A phenylalanine on the first helix of the target, an ArsR/SmtB family metalloregulator from Acinetobacter, offers its aromatic ring to a 91-residue minibinder. The binder's first two helices lie across this ring and the neighbouring surface.

Target sequence: MDQINFFKCLADQTRLDILMLIVKQGERCVCDLTASLDLSQPKISRHLALLRTSGVLQDCRQGQWIYYSLQADLPQ

Starting binder: MSKAIRNAMRLFKMLKKKAKELDPDDKEQVKLFKKAFKMLRKAIPEELDDEDYEKFNKEMKEAILELVEKNPKFADLFDDDDLEFLFDDDD

Predicted complex (target, then binder):
Amino acid sequence: MDQINFFKCLADQTRLDILMLIVKQGERCVCDLTASLDLSQPKISRHLALLRTSGVLQDCRQGQWIYYSLQADLPQ
Amino acid sequence: MSKAIRNAMRLFKMLKKKAKELDPDDKEQVKLFKKAFKMLRKAIPEELDDEDYEKFNKEMKEAILELVEKNPKFADLFDDDDLEFLFDDDD
């Protein structure tokens, strides 16, 4: 079940574009991604939520902003 | 090592972990993995320089061989053109 959600999340071009920006540039906020991809903020936010709940991305609050990065792989 | 290769390796590690947990008899899991893998192997090189891509490609090839050695049904996770692209280095 987790595998289906994980693979489904990665098998979308828009989510892949988001991931490649994060791979190249590191952590990004919604504003950065919206500007880079020229997509609406609600659409970007929906994709980020899917990527976060699937375990691909994590979020971190830094002041008033939420930044997204690849999920940290912790020991055990 | 650059930021891009570190992040690419982390993303690939997640994919590898999920692939090891994959039920190769579940056609939906296989279908979704194949699509995800093909998209990633085409997109990641665009973010890496040639030296970093060679490192990433080596890790990807080793992981594929490991999966198939453990269970030959995992060969069905990879299309022939994907394998030819990855393993067709030179003469």

All structures and outcomes here are computed predictions, and none has been tested by experiment. Each step alters the best design so far, initially the starting binder, and is compared with it. Swapped residues always belong to the binder, and the partners they touch belong to the target.

Step 1 swaps Lys3 to Ala in the first helix. The lysine rests against the target's Gln25 and hydrogen-bonds to its backbone. Should we expect weaker binding?

Result: No, predicted binding is about the same, and the starting binder stays. Alanine only grazes Val23, and binder Asn7 loses its hydrogen bond to the Ile22 backbone. These bonds seem dispensable, perhaps because water can replace them at the interface's edge.

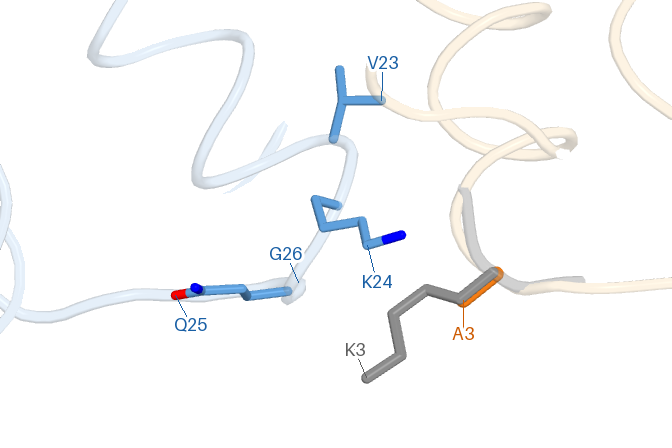
Lys3 to Ala near Val23 and Gln25, with the old side chain gray, the new one orange and target residues blue. Each close-up shows one of several predicted models, with close polar atoms joined by dashes; the discussion ignores those that don't recur across predictions.

Step 2 swaps Glu21 to Ser and Phe33 to Tyr. Glu21, ending the first helix, hydrogen-bonds to the target's Gln3 through both backbone and side chain. Phe33, in the second helix, meets Phe7. Does the modelled grip tighten?

Result: Seemingly not; it loosens, and both swaps are dropped. Serine keeps the backbone bond but loses the side-chain one, tyrosine still meets Phe7, and binder Lys13 loses its salt bridge to Asp73. Either swap could be responsible.

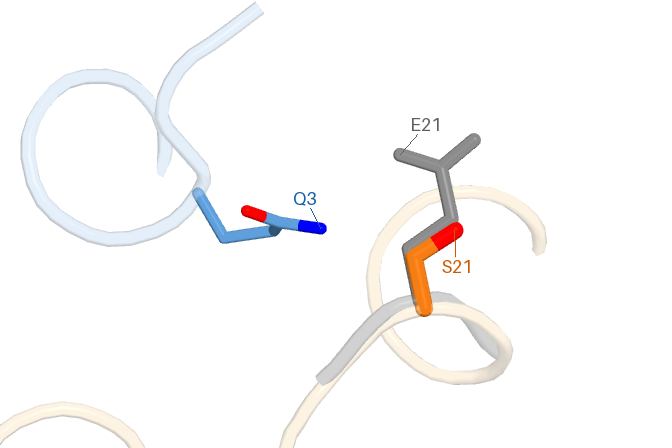
Glu21 to Ser beside the target's Gln3.

Step 3 swaps Glu21 to Thr alone, again opposite Gln3. Is predicted binding impaired?

Result: No, it is preserved, though without a gain the swap is not adopted. Threonine makes both kinds of hydrogen bond to Gln3, suggesting that the negative charge is unnecessary.

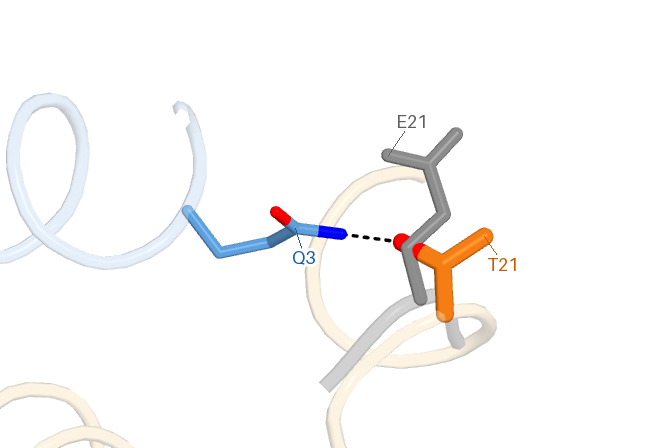
Glu21 to Thr beside the target's Gln3.

Step 4 swaps Ala8 to Leu in the first helix and Ala43 to Val in the second. Ala8 just reaches the target's Val23, while Ala43 sits against Leu16 and Met20. Which way does predicted affinity move?

Result: Neither way, so the alanines remain. Leucine settles against Val23, while valine keeps Met20 but loses Leu16. Gains and losses may cancel.

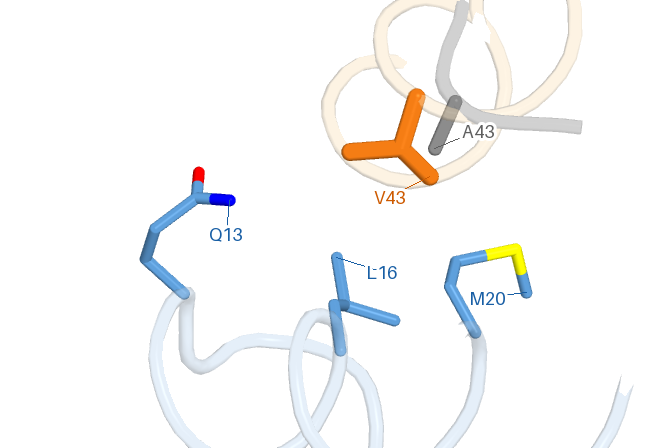
Ala43 to Val near the target's Gln13, Leu16 and Met20.

Step 5 swaps Ala8 to Met and Lys18 to Arg, both in the first helix. Ala8 lies near the target's Val23, and Lys18 runs along Phe6 and Phe7. Should this variant be expected to bind less well?

Result: Yes, it is predicted to be worse and is set aside. Methionine reaches Met20 and Val23, and arginine keeps the aromatic contacts, but binder Ile44 loses Met20. Methionine may compete for that spot, although neither swap is isolated.

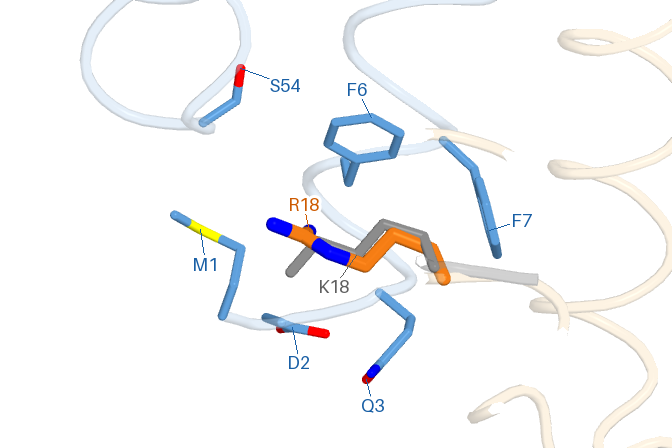
Lys18 to Arg near the target's Asp2, Phe6 and Phe7.

Step 6 swaps Met14 to Lys and Lys35 to Tyr. Met14, in the first helix, nestles among the target's Phe6, Val56, Leu70 and Gln71. Lys35, in the second, touches Ala11. Does the model show a tighter hold?

Result: Seemingly not; the predicted hold is far weaker, and the pair is discarded. Tyrosine keeps Ala11. The new lysine gains a salt bridge to Asp73 and hydrogen bonds to the Gly55 and Gln71 backbones, but abandons Val56 and Leu70. Trading hydrophobic burial for polar contacts is a plausible cause, though tyrosine may contribute.

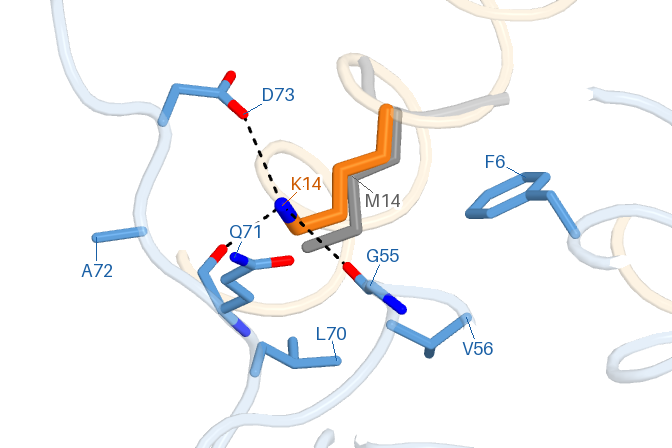
Met14 to Lys among the target's Phe6, Val56, Leu70 and Asp73.

Step 7 swaps Leu40 to Phe and Leu65 to Lys. Leu40, in the second helix, leans on the target's Leu16. Leu65, in the third, makes no lasting contact with the target. Does computed binding suffer?

Result: Not at all; it is enhanced, and this becomes the best design so far. Phe40 only brushes Leu16, and Lys65 stays off the interface. Elsewhere, binder Leu11 gains Leu19, Leu22 gains Gln3 and Ala36 gains Phe7, while Glu21 loses its side-chain bond and Lys13 its salt bridge. The benefit may be indirect, from helices settling differently, and cannot be assigned to either swap.

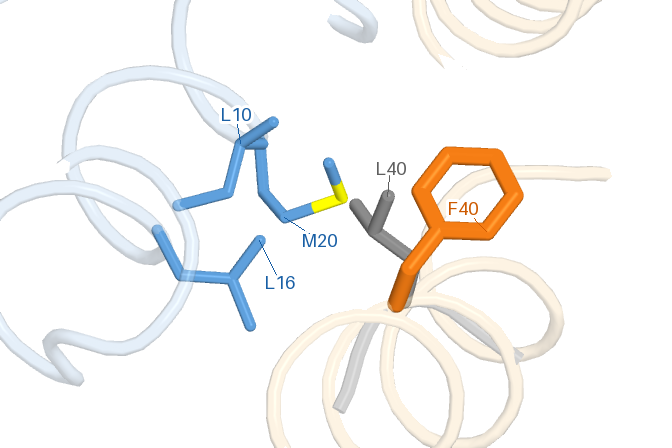
Leu40 to Phe near the target's Leu10, Leu16 and Met20.

Step 8 swaps Ala4 to Pro and Lys18 to Met. Ala4, early in the first helix, skims the target's Val23 and Lys24. Lys18 now forms a salt bridge with Asp2 while lying along Gln3, Phe6 and Phe7. Will predicted affinity rise, fall or hold?

Result: It likely falls, so neither swap is kept. Proline touches Lys24, and methionine retains the packing and adds Met1 but cannot form the salt bridge. The missing charge or proline's rigid backbone could be the cause.

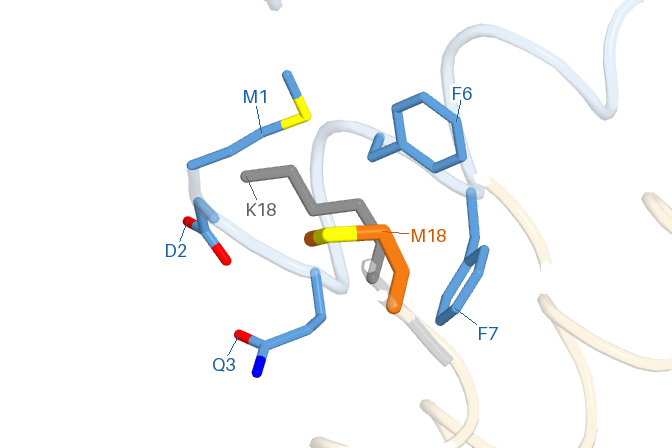
Lys18 to Met near the target's Met1, Asp2, Phe6 and Phe7.

Step 9 swaps Lys18 to Met by itself, with Ala4 left in place. Is this expected to bind worse than the best design so far?

Result: Yes, the prediction is worse, and lysine stays. Methionine again covers Met1, Gln3, Phe6 and Phe7 without the Asp2 bridge. This swap is enough to do harm, suggesting that extra nonpolar contact cannot replace lysine's charged tip.

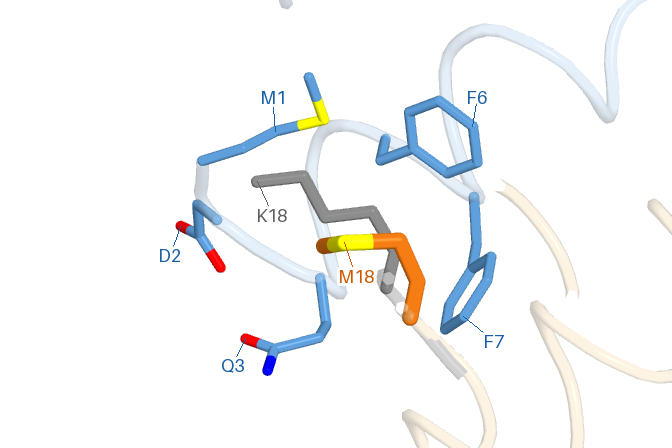
Lys18 to Met, made alone, near the target's Asp2, Phe6 and Phe7.

Step 10 swaps Leu22 to Phe and Glu47 to His. Leu22, in the loop after the first helix, touches the target's Gln3 and Phe7. Glu47, in the second helix, touches Met20 and Lys24. Is the modelled hold any firmer?

Result: Seemingly not; it slackens, and the variant is dropped. Phenylalanine keeps only Phe7, and histidine only Met20. A rigid ring may fit the loop poorly, or glutamate's charge may suit the area near Lys24.

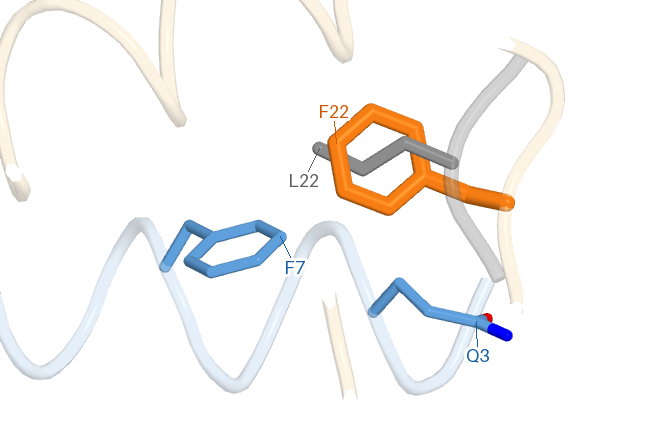
Leu22 to Phe beside the target's Gln3 and Phe7.

Step 11 swaps Glu21 to Asp and Ala43 to Leu. Glu21 holds the target's Gln3 through its backbone, and Ala43 faces Leu16 and Met20. Is binding impaired in the prediction?

Result: Yes, it is impaired, and both original residues stay. Aspartate keeps the backbone bond. Leucine adds Leu19, but binder Leu11 loses that same partner and Ala36 loses Ala11. The added bulk may displace other packing, though aspartate's poorer helix propensity could also matter.

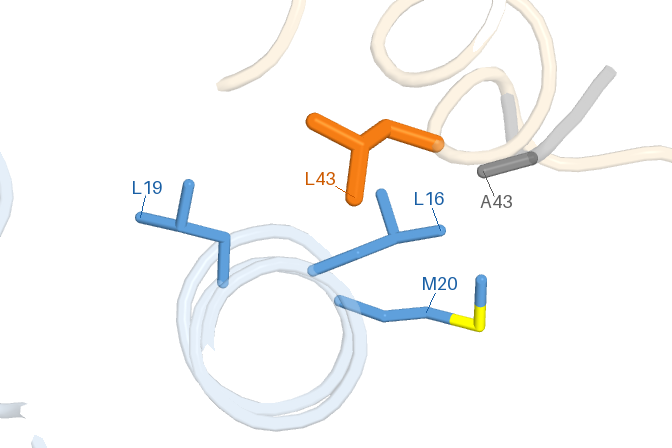
Ala43 to Leu against the target's Leu16, Leu19 and Met20.

Step 12 swaps Leu32 to Gly. This second-helix leucine fits against the target's Ile4, Phe7 and Lys8. In which direction does computed affinity shift?

Result: Downward, so leucine is retained. The binder shifts on the target, glycine makes only faint contact with Phe7, Leu10 and Ala11, and binder Glu21 lets go of Gln3. Glycine probably removes a hydrophobic support and makes the helix more flexible.

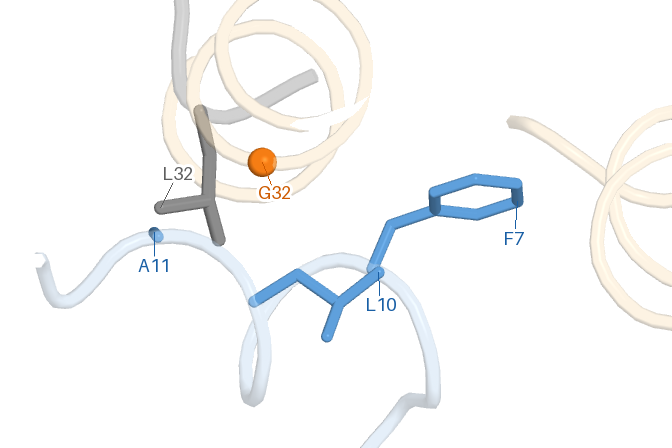
Leu32 to Gly near the target's Phe7, Leu10 and Ala11, with the old binder laid onto the new pose.

Step 13 swaps Asn7 to Tyr and Ile44 to Trp. Asn7, in the first helix, hydrogen-bonds to the target's backbone at Ile22 and Val23 and touches Leu70. Ile44, in the second, rests on Met20. Should we expect poorer binding?

Result: Yes, far poorer in the prediction, and the pair is discarded. Tyrosine touches Val23 and Leu70 without those hydrogen bonds, tryptophan spreads over Met20 and Val23, and binder Arg10 and Met14 lose Leu70. The large rings may crowd each other around Val23, but their separate effects are unknown.

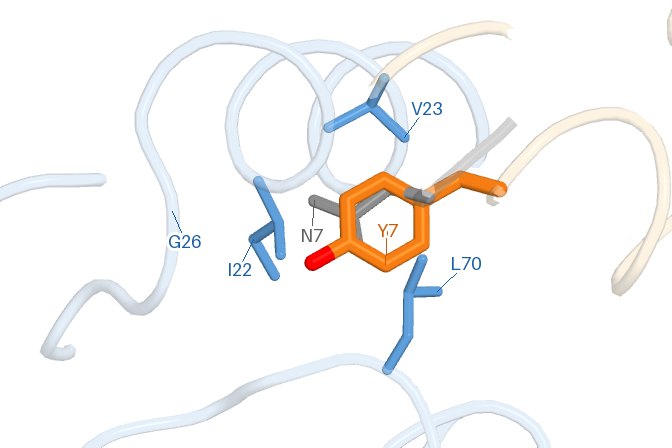
Asn7 to Tyr near the target's Ile22, Val23 and Leu70.

Step 14 swaps Lys18 to Ser, at the position that pairs with the target's Asp2 and lines Gln3, Phe6 and Phe7. Does this variant hold on more tightly in the model?

Result: Seemingly not; its predicted grip loosens, and lysine remains. Serine still touches Gln3 and the aromatic rings but, like methionine, lacks the salt bridge. Charge probably matters, although arginine also fared worse alongside another swap, so lysine's shape may count too.

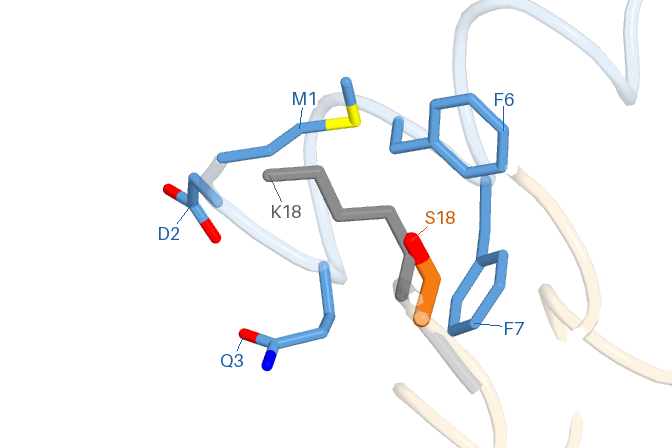
Lys18 to Ser near the target's Asp2, Gln3, Phe6 and Phe7.

Step 15 swaps Leu15 to Met. This leucine sits in the first helix and contacts the target's Phe7. Does the swap harm predicted binding?

Result: Not at all; it improves, giving a new best design so far. Methionine reaches Phe6 and Leu10 as well as Phe7, though binder Leu11 loses Leu19 and Met14 loses Gln71. Its longer, unbranched chain probably fills this hydrophobic patch more snugly.

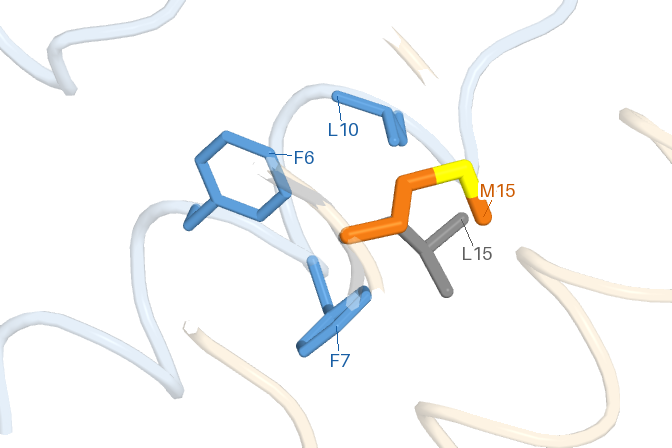
Leu15 to Met against the target's Phe6, Phe7 and Leu10.

Step 16 swaps Ala4 to Val and Met15 to Asp. Ala4 lightly touches the target's Val23 and Lys24, while Met15 spans Phe6, Phe7 and Leu10. Where does predicted affinity go?

Result: Sharply downward, so neither swap is carried forward. Valine meets Lys24, aspartate keeps only Phe6, and binder Leu11 loses Leu70. A short, charged side chain in a greasy patch is the likelier cause, although it is not tested alone.

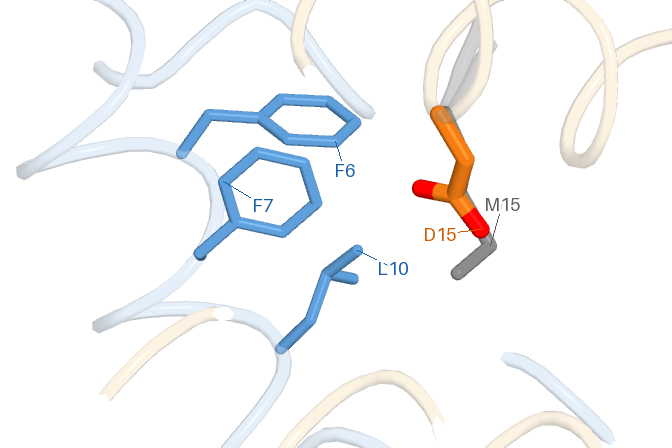
Met15 to Asp near the target's Phe6, Phe7 and Leu10.

Step 17 swaps Glu21 to Lys. The glutamate bonds to the target's Gln3 through its backbone and lies close to the like-charged Asp2. Should binding be expected to weaken?

Result: No, it is predicted to stay about the same, and glutamate is kept. Lysine preserves the Gln3 contacts and removes the like-charge pairing, but forms no salt bridge. Charge seems to matter little here.

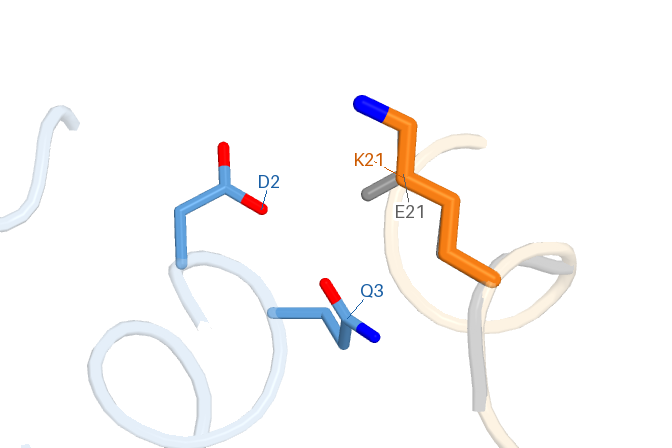
Glu21 to Lys near the target's Asp2 and Gln3.

Step 18 swaps Glu46 to Asp in the second helix, where the glutamate only skirts the target's Lys24. Does the computed grip strengthen?

Result: Seemingly not; it stays similar, and the swap is left out. Aspartate has the same charge and the same slight contact, so the interface probably changes little.

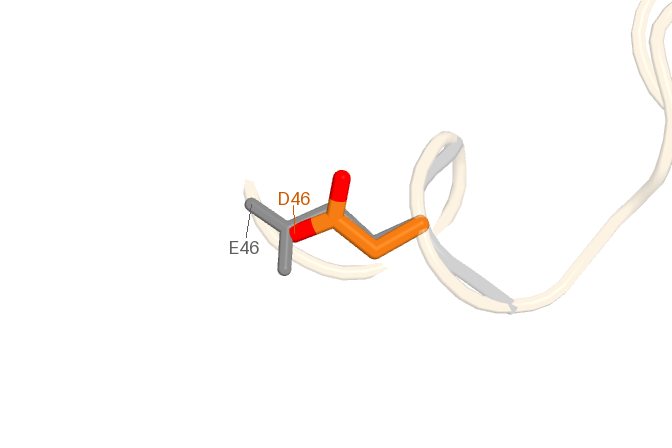
Glu46 to Asp, with no target residue close enough to be drawn.

Step 19 swaps Phe33 to Asp, replacing the second-helix ring that meets the target's Phe7. Is predicted binding impaired?

Result: Yes, severely, and phenylalanine stays. Aspartate still touches Phe7, but binder Lys18 loses its contact with Gln3, Glu21 its backbone bond and Leu11 its contact with Leu70. A charge probably cannot replace the ring's hydrophobic packing, which may also brace the binder's helices.

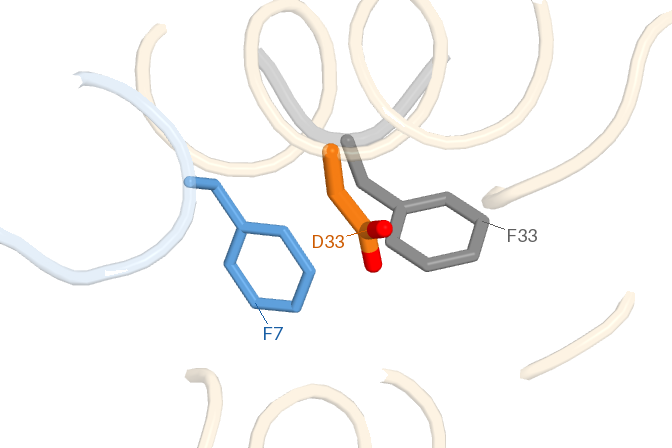
Phe33 to Asp beside the target's Phe7.

The best design overall comes from step 15 and carries Leu15 to Met, Leu40 to Phe and Leu65 to Lys. It is predicted to bind better than the starting binder, with a confidently modelled interface.

Final binder: MSKAIRNAMRLFKMMKKKAKELDPDDKEQVKLFKKAFKMFRKAIPEELDDEDYEKFNKEMKEAIKELVEKNPKFADLFDDDDLEFLFDDDD

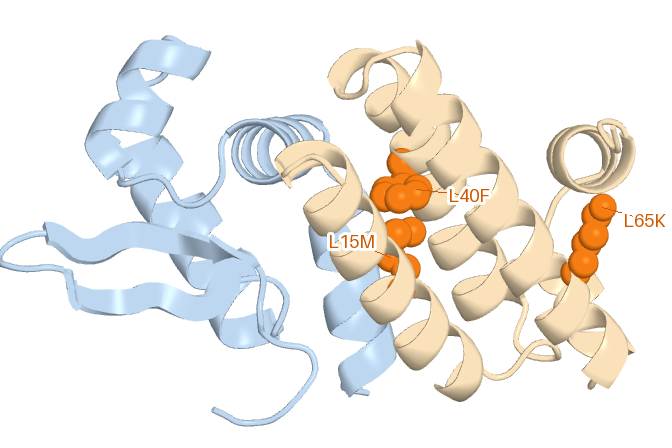
The final complex, with the target pale blue, the binder pale orange and side chains that differ from the start as orange spheres.

The predictions favor a hydrophobic cover over the target's Phe7 and its neighbours Phe6 and Leu10. On the binder, that means flexible methionine at 15, leucine at 32 and phenylalanine at 33, with lysine at 18 running past the rings to the target's Asp2.

Evidence from paired swaps is less certain. It favors Phe40 together with Lys65, and keeping binder Met14 against the target's Phe6 and Val56, Asn7 against the Val23 backbone, Leu22 by Phe7, and the modestly sized Ala43 and Ile44 over Met20. Binder positions 3, 21 and 46 tolerate some change without a predicted gain.

The predictions argue against charges at binder positions 14, 15 and 33, glycine at 32, uncharged residues at 18, and large rings at 7 and 44 together. Added contacts alone are a poor guide, since several variants gain them while losing existing packing.